Designing a nanobody against a bacterial restriction endonuclease subunit S

The target, restriction endonuclease subunit S: MVVPEGWEVVRLGDKAEIYRGGSPRPINLFLTTKSDGINWIKIGDVSPKSKFITSTQERIIPEGALYSRFVYQGDFILSNSMSFGRAYILKIDGCIHDGWLTIQKYNECFDTDFLYYTLHSKNILLQY

The starting nanobody, numbered sequentially along its chain: EVQLVESGGGLVQAGGSLRLSCVASGIIYEDNIMAWYRQPPGNERDWVATIIREQLYYADSVKGRFTVSRDNAKNTLYLQMNSLEPEDTATYYCWDKARKIWGQGTLVTVSS

Here is the predicted structure of the unmutated complex.
């Protein structure tokens, strides 16, 4: 792989845990309006101006977490598409569908704000 | 190879209590998702409870009567069952989501 001038390669898999999301199938059987539901985190829950995710429009019944990826406050999530490369910091716990990646357990190697800046730097290539 | 072994089942009168244990032969990480299921005689397995770190989730049928917990130092998942009813009669299984393995199950019989 040829790295363009002014870019550097960062291998996150050596410094953090990276997982894909997952969806209970079919999702409509798992959706709930109950307050004890688990936050179901979707692209529509992000604000274009915010680096944080603070709430969700939908929730899933707790059994659904067995078929999804559970994520915690402080974790990063980012689009599974390289073209959008946006990362968000969770202020809530919840589950993420299979269109997301999550970065967990990074604090031994990275300050949260430093990692946020690094993930949005056009001089950094992410390797998974 | 990690195995899960449930224990603590038995015969109990309605209104009684039992504590089930599920011992893993390997490390259970705190953020690993563990669950209890039960299979009533002649029926399919039903979800009972899930533990995700410190967060506890229960099926409506057992809320207020059952408590799931774990001791990661002992690689053990627990299910405390109180105010048992005859419909709680089932084989109880623990489930490790990360490894996708079941235990062998422990039979609970609640007599009226």

All structures and effects on binding here are computed rather than measured, so they may be mistaken.

1. D31G/I33S/A35G/Y57M underperforms the starting design in silico. In the starting binder, Asp31 forms a salt bridge with target Lys105 and contacts target Tyr72, Ala35 rests on target Leu66, and Tyr57 lies against target Ile38 and Pro62. The variant has no reliable binding pose. Giving up a charge, an aromatic ring and some nonpolar bulk together plausibly leaves too little to hold it. The starting design remains the incumbent.

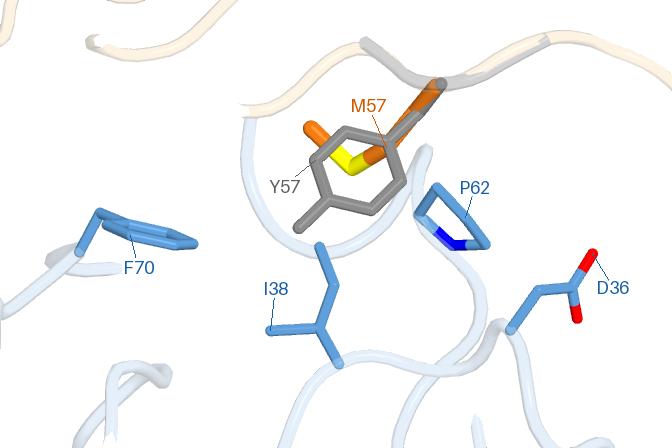
Y57M laid onto the starting pose, with the old side chain gray, the new one orange, and target Asp36, Ile38, Pro62 and Phe70 blue. Here and below, any dashes link polar atoms that lie close in one sampled model; the text counts only contacts that most of the models share.

2. Y57F/A98D comes out far ahead in the prediction and becomes the incumbent. Binder Phe57 covers target Ile38 and Pro62 just as tyrosine did, while binder position 98 makes no lasting contact before or after. Shedding a hydroxyl may suit that nonpolar patch, but these contacts neither explain so large a gain nor show which edit supplies it.

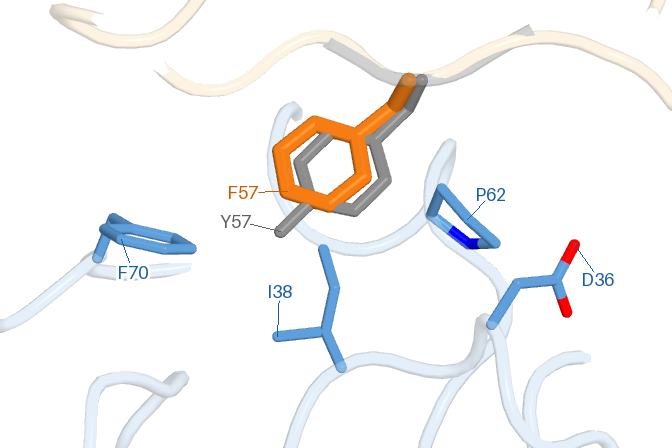
Y57F beside target Asp36, Ile38, Pro62 and Phe70.

3. D31N/T50D/K97R is predicted to be highly damaging. Neutral Asn31 costs the binder its salt bridge to target Lys105, and Asp50 presses a carboxylate against the target's hydrophobic Leu66. Binder Arg97 keeps lysine's contact with that leucine and its hydrogen bond to the backbone of target Ser68, but lies near the positive target Arg69. Binder Arg53 also approaches target Lys105. Poorly matched charges are a likely cause.

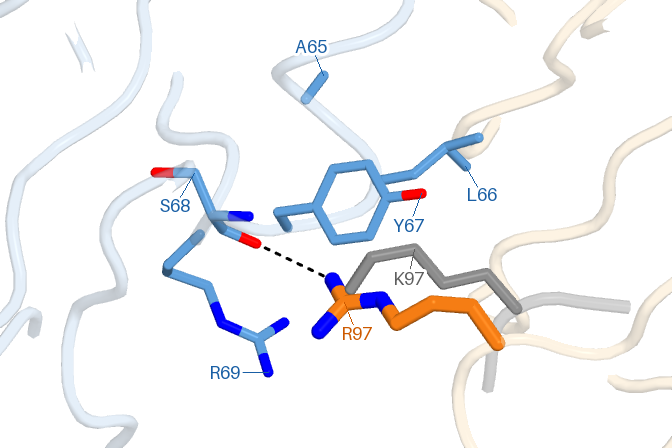
K97R with target Leu66, Ser68 and Arg69.

4. I33G/T50Q/R53K is computed to be strongly unfavorable. Binder Gln50 reaches target Leu66 and hydrogen bonds to the backbone of target Pro62, binder Tyr37 gains a hydrogen bond to target Glu63, and Lys53 still leans on target Tyr72. Against that, Gly33 gives up only glancing contacts. The contacts do not account for the drop, though glycine might loosen the binder's CDR1 loop.

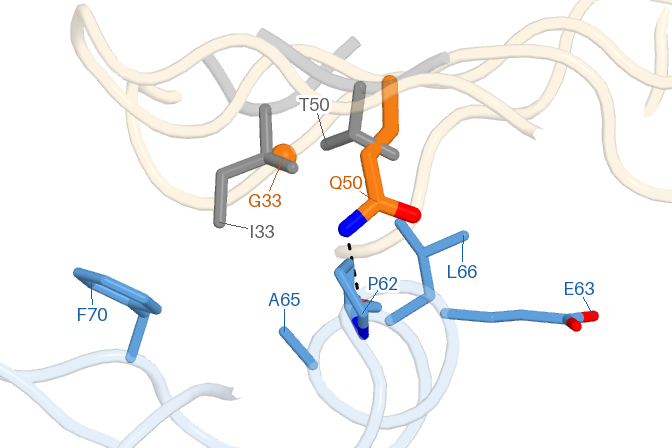
T50Q and I33G near target Pro62, Glu63, Leu66 and Phe70.

5. I52T/Q55Y is expected to hurt badly. In the incumbent, Ile52 sits against the rings of target Phe70 and Tyr72, and Gln55 hydrogen bonds to target Asp93. The variant cannot be placed with confidence. Threonine offers less hydrophobic surface than isoleucine, and in this background a tyrosine at binder position 55 apparently cannot compensate.

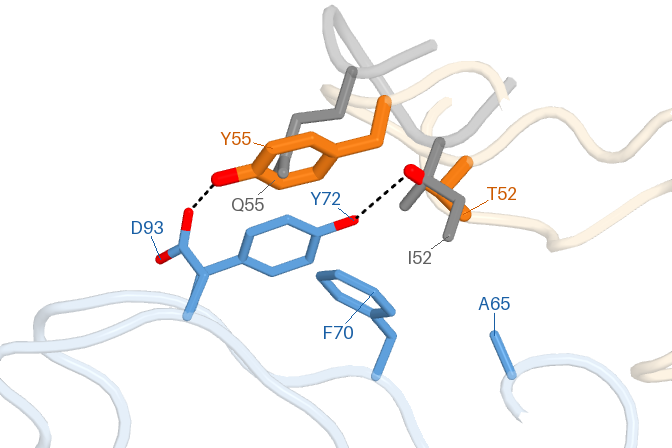
Q55Y and I52T with target Phe70, Tyr72 and Asp93.

6. I52T/R53L/Q55P/K97R falls far behind in the prediction, with no dependable pose. The CDR2 edits alter the binder's contacts with target Phe70, Tyr72 and Asp93 all at once. Proline cannot reproduce glutamine's side-chain hydrogen bonding and may also bend the loop, although its share of the loss is unknown.

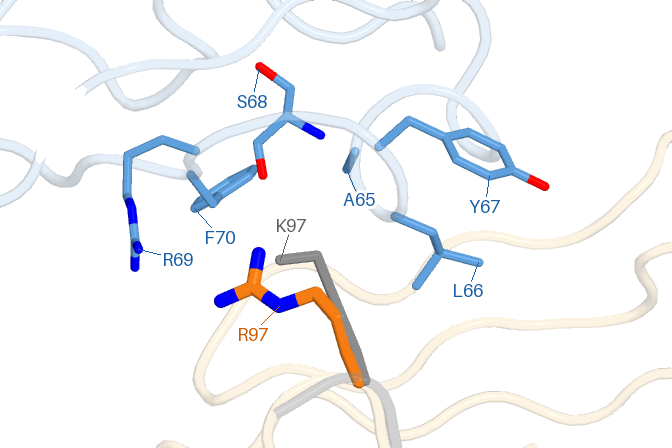
K97R laid onto the incumbent's pose, near target Leu66, Ser68 and Arg69.

7. I33L/I52T underperforms by a wide margin in silico. The incumbent's Ile33 only grazes target Leu66 and Phe70, whereas its Ile52 is seated on target Phe70 and Tyr72. No convincing complex emerges. Weaker packing at binder position 52 is the natural suspect, but the changed branching at position 33 could contribute.

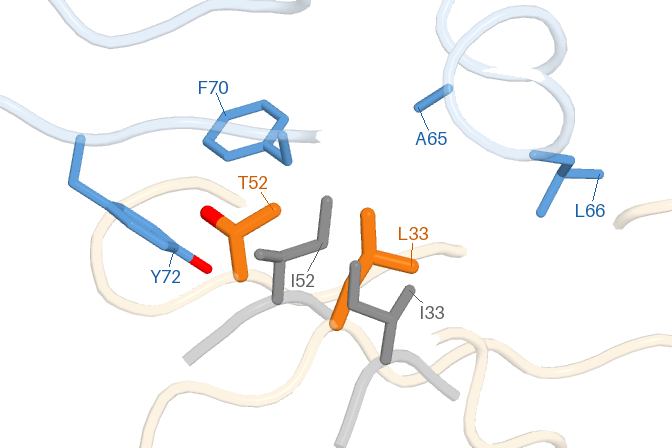
I52T and I33L beside target Leu66, Phe70 and Tyr72.

8. I52E/F57W is predicted to be severely damaging, and its pose is uncertain. If the binder stayed in place, Glu52 would bring a charge against target Phe70 and Tyr72, and Trp57 would need more room over target Ile38 and Pro62. Either the cost of stripping water from a carboxylate or simple crowding could be responsible.

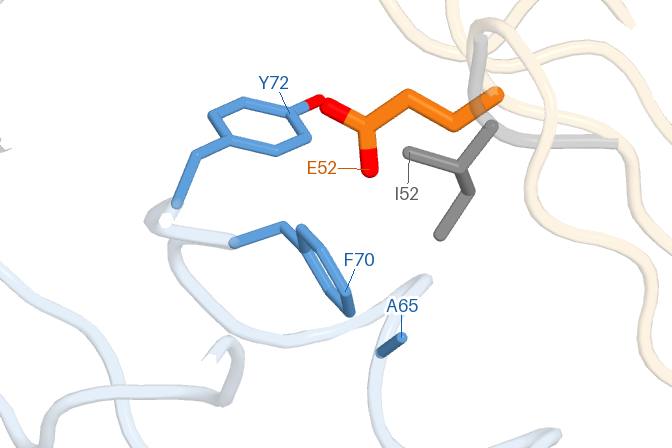
I52E overlaid on the incumbent's pose, with target Ala65, Phe70 and Tyr72.

9. For I52V/R53S/Q55N, the computed effect is very unfavorable. Each edit shortens a binder side chain that reaches the target's Phe70, Tyr72 or Asp93, and the variant finds no clear seat. Valine and asparagine preserve the chemical character of the residues they replace, so lost reach, or the loss of arginine's long charged arm, may be the problem.

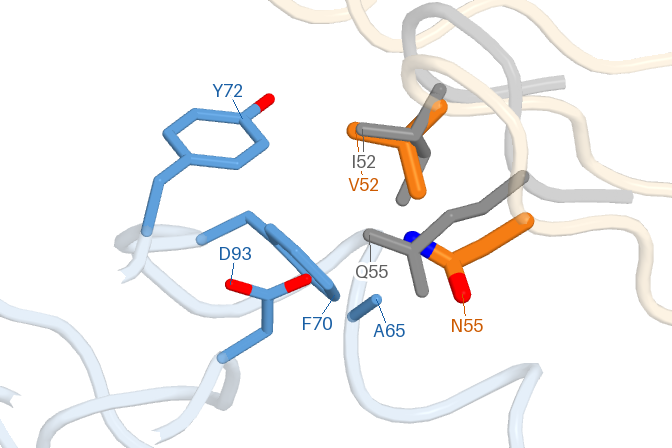
I52V and Q55N near target Phe70, Tyr72 and Asp93.

10. A35V/I52T/F57Y comes out far behind in the prediction. The edits enlarge binder Ala35 where it meets target Leu66, trim the side chain facing target Phe70 and Tyr72, and return a hydroxyl to the ring over target Ile38 and Pro62. Without a trustworthy pose, crowding cannot be told apart from poorer hydrophobic contact.

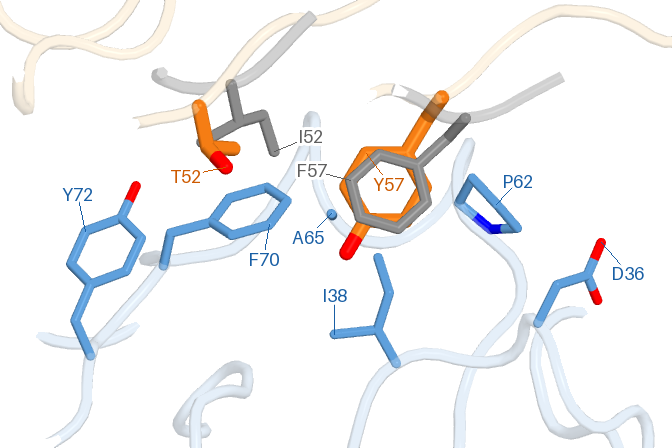
F57Y and I52T with target Ile38, Pro62, Phe70 and Tyr72.

11. I52V/F57Y/K97R is expected to hurt greatly, and it yields no settled pose. All are conservative swaps, yet each disturbs a working contact: binder Ile52 with target Phe70 and Tyr72, Phe57 with target Ile38 and Pro62, and Lys97 with target Leu66 and Ser68. This interface seems to have little slack for several small changes together.

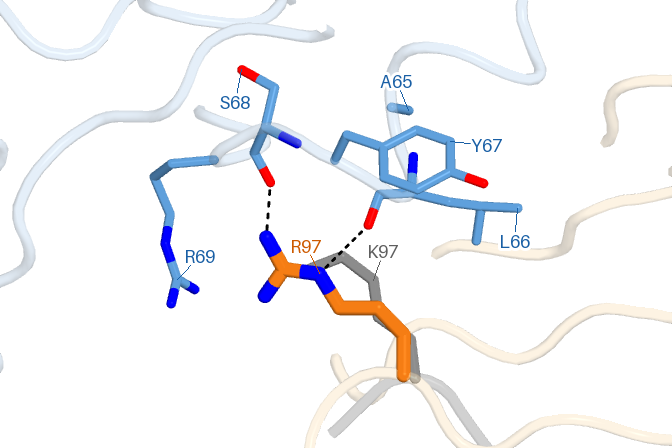
K97R alongside target Leu66, Tyr67, Ser68 and Arg69.

12. In silico, R53L/F57L/K97R underperforms heavily. Leucine replaces both the binder arginine lying on target Tyr72 and the binder ring covering target Ile38 and Pro62, and the complex is no longer well defined. Hydrophobicity alone may be insufficient here, since flat groups fit against tyrosine and proline rings in ways a branched side chain cannot.

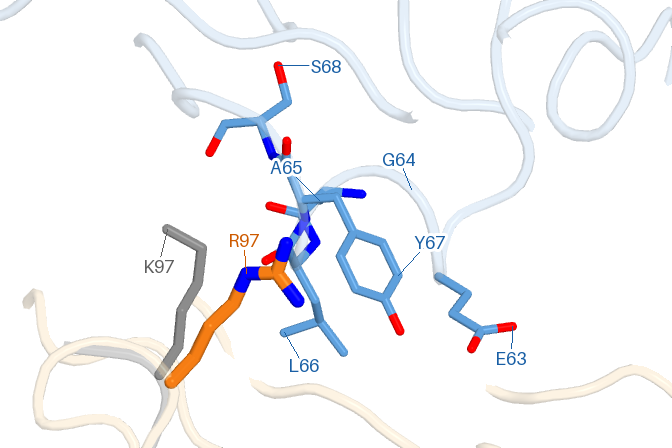
K97R superimposed on the incumbent's pose, beside target Ala65, Leu66 and Ser68.

13. A35V/R53L is computed to be sharply unfavorable, with no credible placement. Valine may be too bulky where binder Ala35 meets target Leu66, or leucine may be a poor substitute for binder Arg53 on target Tyr72. Both edits have appeared in earlier losing variants, but always in company, so neither can be singled out.

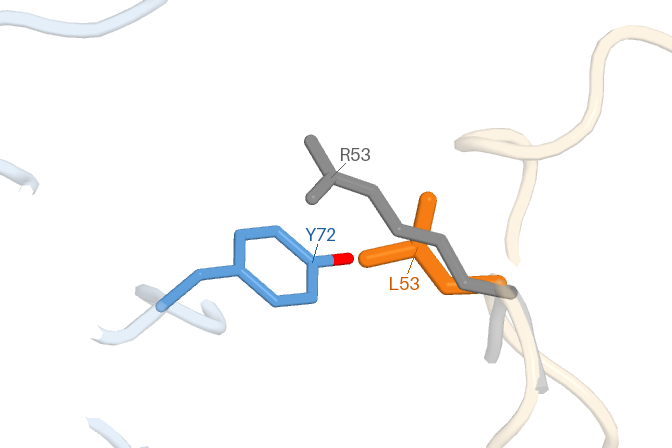
R53L laid onto the incumbent's pose, next to target Tyr72.

14. A35S/I52L/R53H/F57L is predicted to be very damaging. Serine puts a polar group by target Leu66, while the other edits reshape the binder's packing from target Ile38 and Pro62 across to Phe70 and Tyr72. The resulting pose is too uncertain to reveal which change matters. The incumbent is still variant 2.

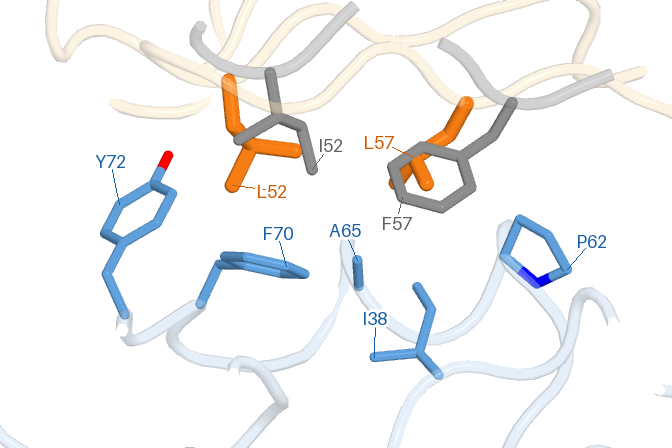
I52L and F57L among target Ile38, Pro62, Phe70 and Tyr72.

15. T50F/I52T/Q55Y outperforms the incumbent in silico and takes its place. Where binder Thr50 only brushed target Leu66, Phe50 lies against target Pro62, Ala65 and Leu66. Binder Thr52 retains contact with target Phe70 and hydrogen bonds to target Tyr72, while Tyr55 covers both rings and keeps a hydrogen bond to target Asp93. In exchange, binder Ala35 and Tyr37 leave target Leu66, Trp47 leaves target Pro62, and Asp46 nears the like-charged target Glu63. Variant 5 differs only in lacking T50F, so that edit turns a large predicted loss into a gain. The ring probably anchors the binder on the target helix, letting the other two edits make their contacts.

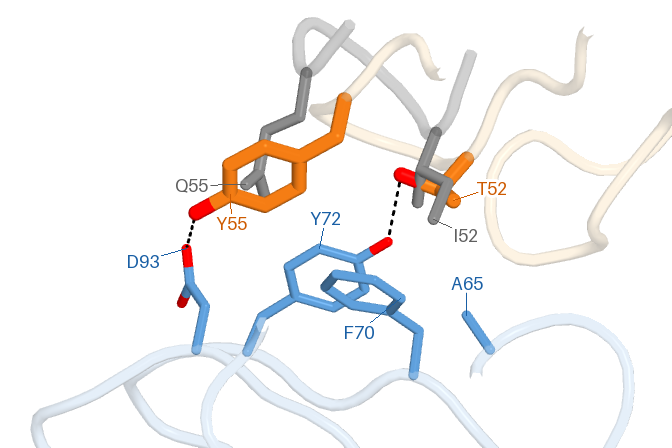
Q55Y and I52T facing target Ala65, Phe70, Tyr72 and Asp93.

16. N32D/I33L/Y55R/R99N is predicted to be advantageous, and all four edits carry forward. Binder Arg55 still lies along target Phe70 and Tyr72, but now forms a salt bridge with target Asp93 in place of tyrosine's hydrogen bond. Binder Trp47 regains target Pro62, while Glu54's packing and Arg53's backbone hydrogen bond to target Tyr72 disappear. Binder positions 32 and 99 make no stable contact, and 33 stays marginal. The new charge pair is the most visible explanation, though no variant isolates it.

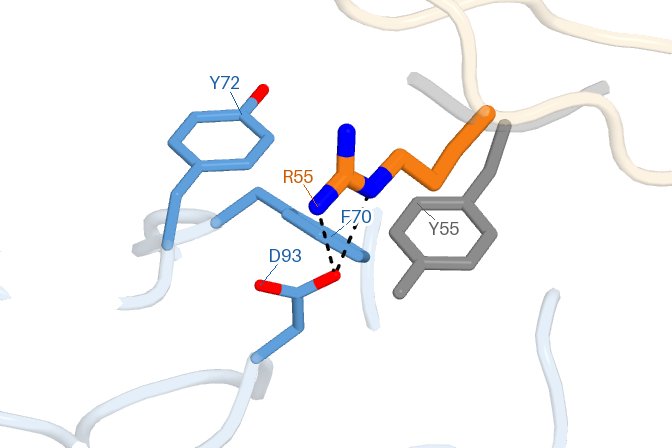
Y55R with target Phe70, Tyr72 and Asp93.

17. D31E/T52L/R53H/K97R lands far behind the new incumbent in the prediction and lacks a reliable pose. Leucine cannot supply the hydroxyl with which binder Thr52 can hydrogen bond to target Tyr72, and histidine has less reach than Arg53 toward the same ring. Binder Glu31 and Arg97 keep their charges but may fit less well at target Lys105 and Ser68, respectively.

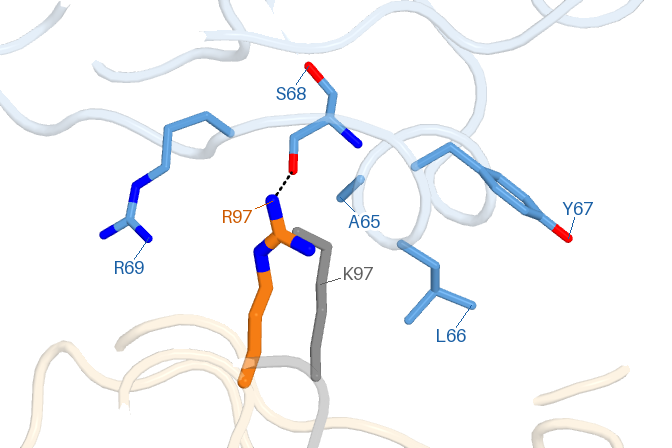
K97R near target Ala65, Leu66, Ser68 and Arg69.

18. F50S/T52F/F57V/K97N is expected to hurt severely. The binder loses both Phe50 and Phe57 from around target Pro62, trades Thr52's hydroxyl for a bulky ring, and shortens the side chain reaching target Leu66 and Ser68. No clear binding mode remains. An aromatic added at binder position 52 seems unable to offset those losses.

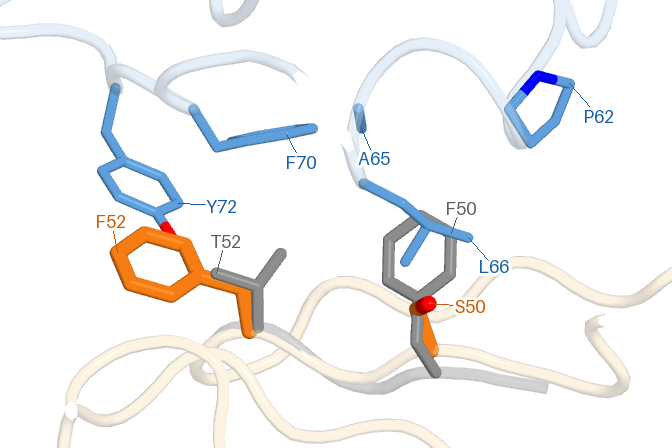
T52F and F50S overlaid on the incumbent's pose, with target Pro62, Leu66, Phe70 and Tyr72.

19. F57W/D98W is computed to be highly unfavorable, leaving the pose unresolved. In the incumbent, Phe57 fits among target Ile38, Pro62 and Phe70, and Asp98 by now forms a salt bridge with target Arg69. Tryptophan may overfill the first site, and it cannot supply the negative charge at the second.

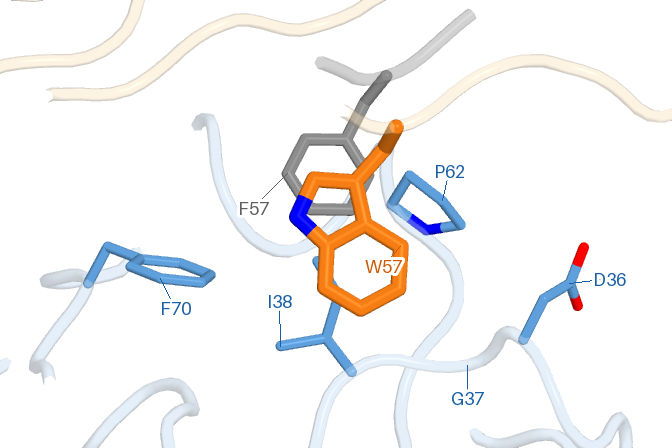
F57W beside target Asp36, Ile38, Pro62 and Phe70.

The best design overall is variant 16, which carries N32D/I33L/T50F/I52T/Q55R/Y57F/A98D/R99N. It comes out far ahead of the start in the prediction, with a confidently modelled interface.

Its sequence: EVQLVESGGGLVQAGGSLRLSCVASGIIYEDDLMAWYRQPPGNERDWVAFITRERLFYADSVKGRFTVSRDNAKNTLYLQMNSLEPEDTATYYCWDKDNKIWGQGTLVTVSS

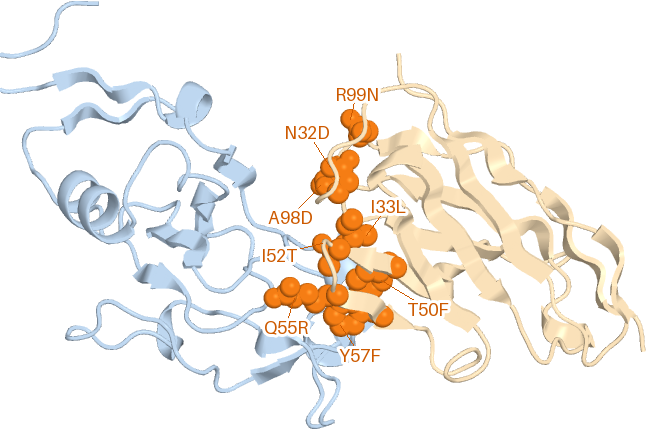
The whole final complex, with the target pale blue, the binder pale orange, and side chains that differ from the start as orange spheres.

The predictions favor a binder whose CDR2 covers the target's nonpolar surface with well-fitted rings: Phe50 against target Pro62, Ala65 and Leu66, and Phe57 against target Ile38, Pro62 and Phe70, supported by the binder's framework Trp47. Around target Phe70 and Tyr72, they favor side chains that combine packing with polar character, namely binder Thr52, Arg53 and Arg55. Threonine at position 52 comes out ahead only when Phe50 is present.

Around this core, the favored design pairs opposite charges: binder Asp31 with target Lys105, Arg55 with target Asp93, Lys63 with target Asp36, and Asp98 with target Arg69. Binder Lys97 adds packing on target Leu66 and a hydrogen bond to the backbone of target Ser68.

The predictions argue against acidic residues at binder positions 50 and 52, tryptophan or aliphatic residues at 57, and replacing Asp31, Arg53 or Lys97, even conservatively. Because those edits always come with others, these cautions apply most firmly to the combinations tried.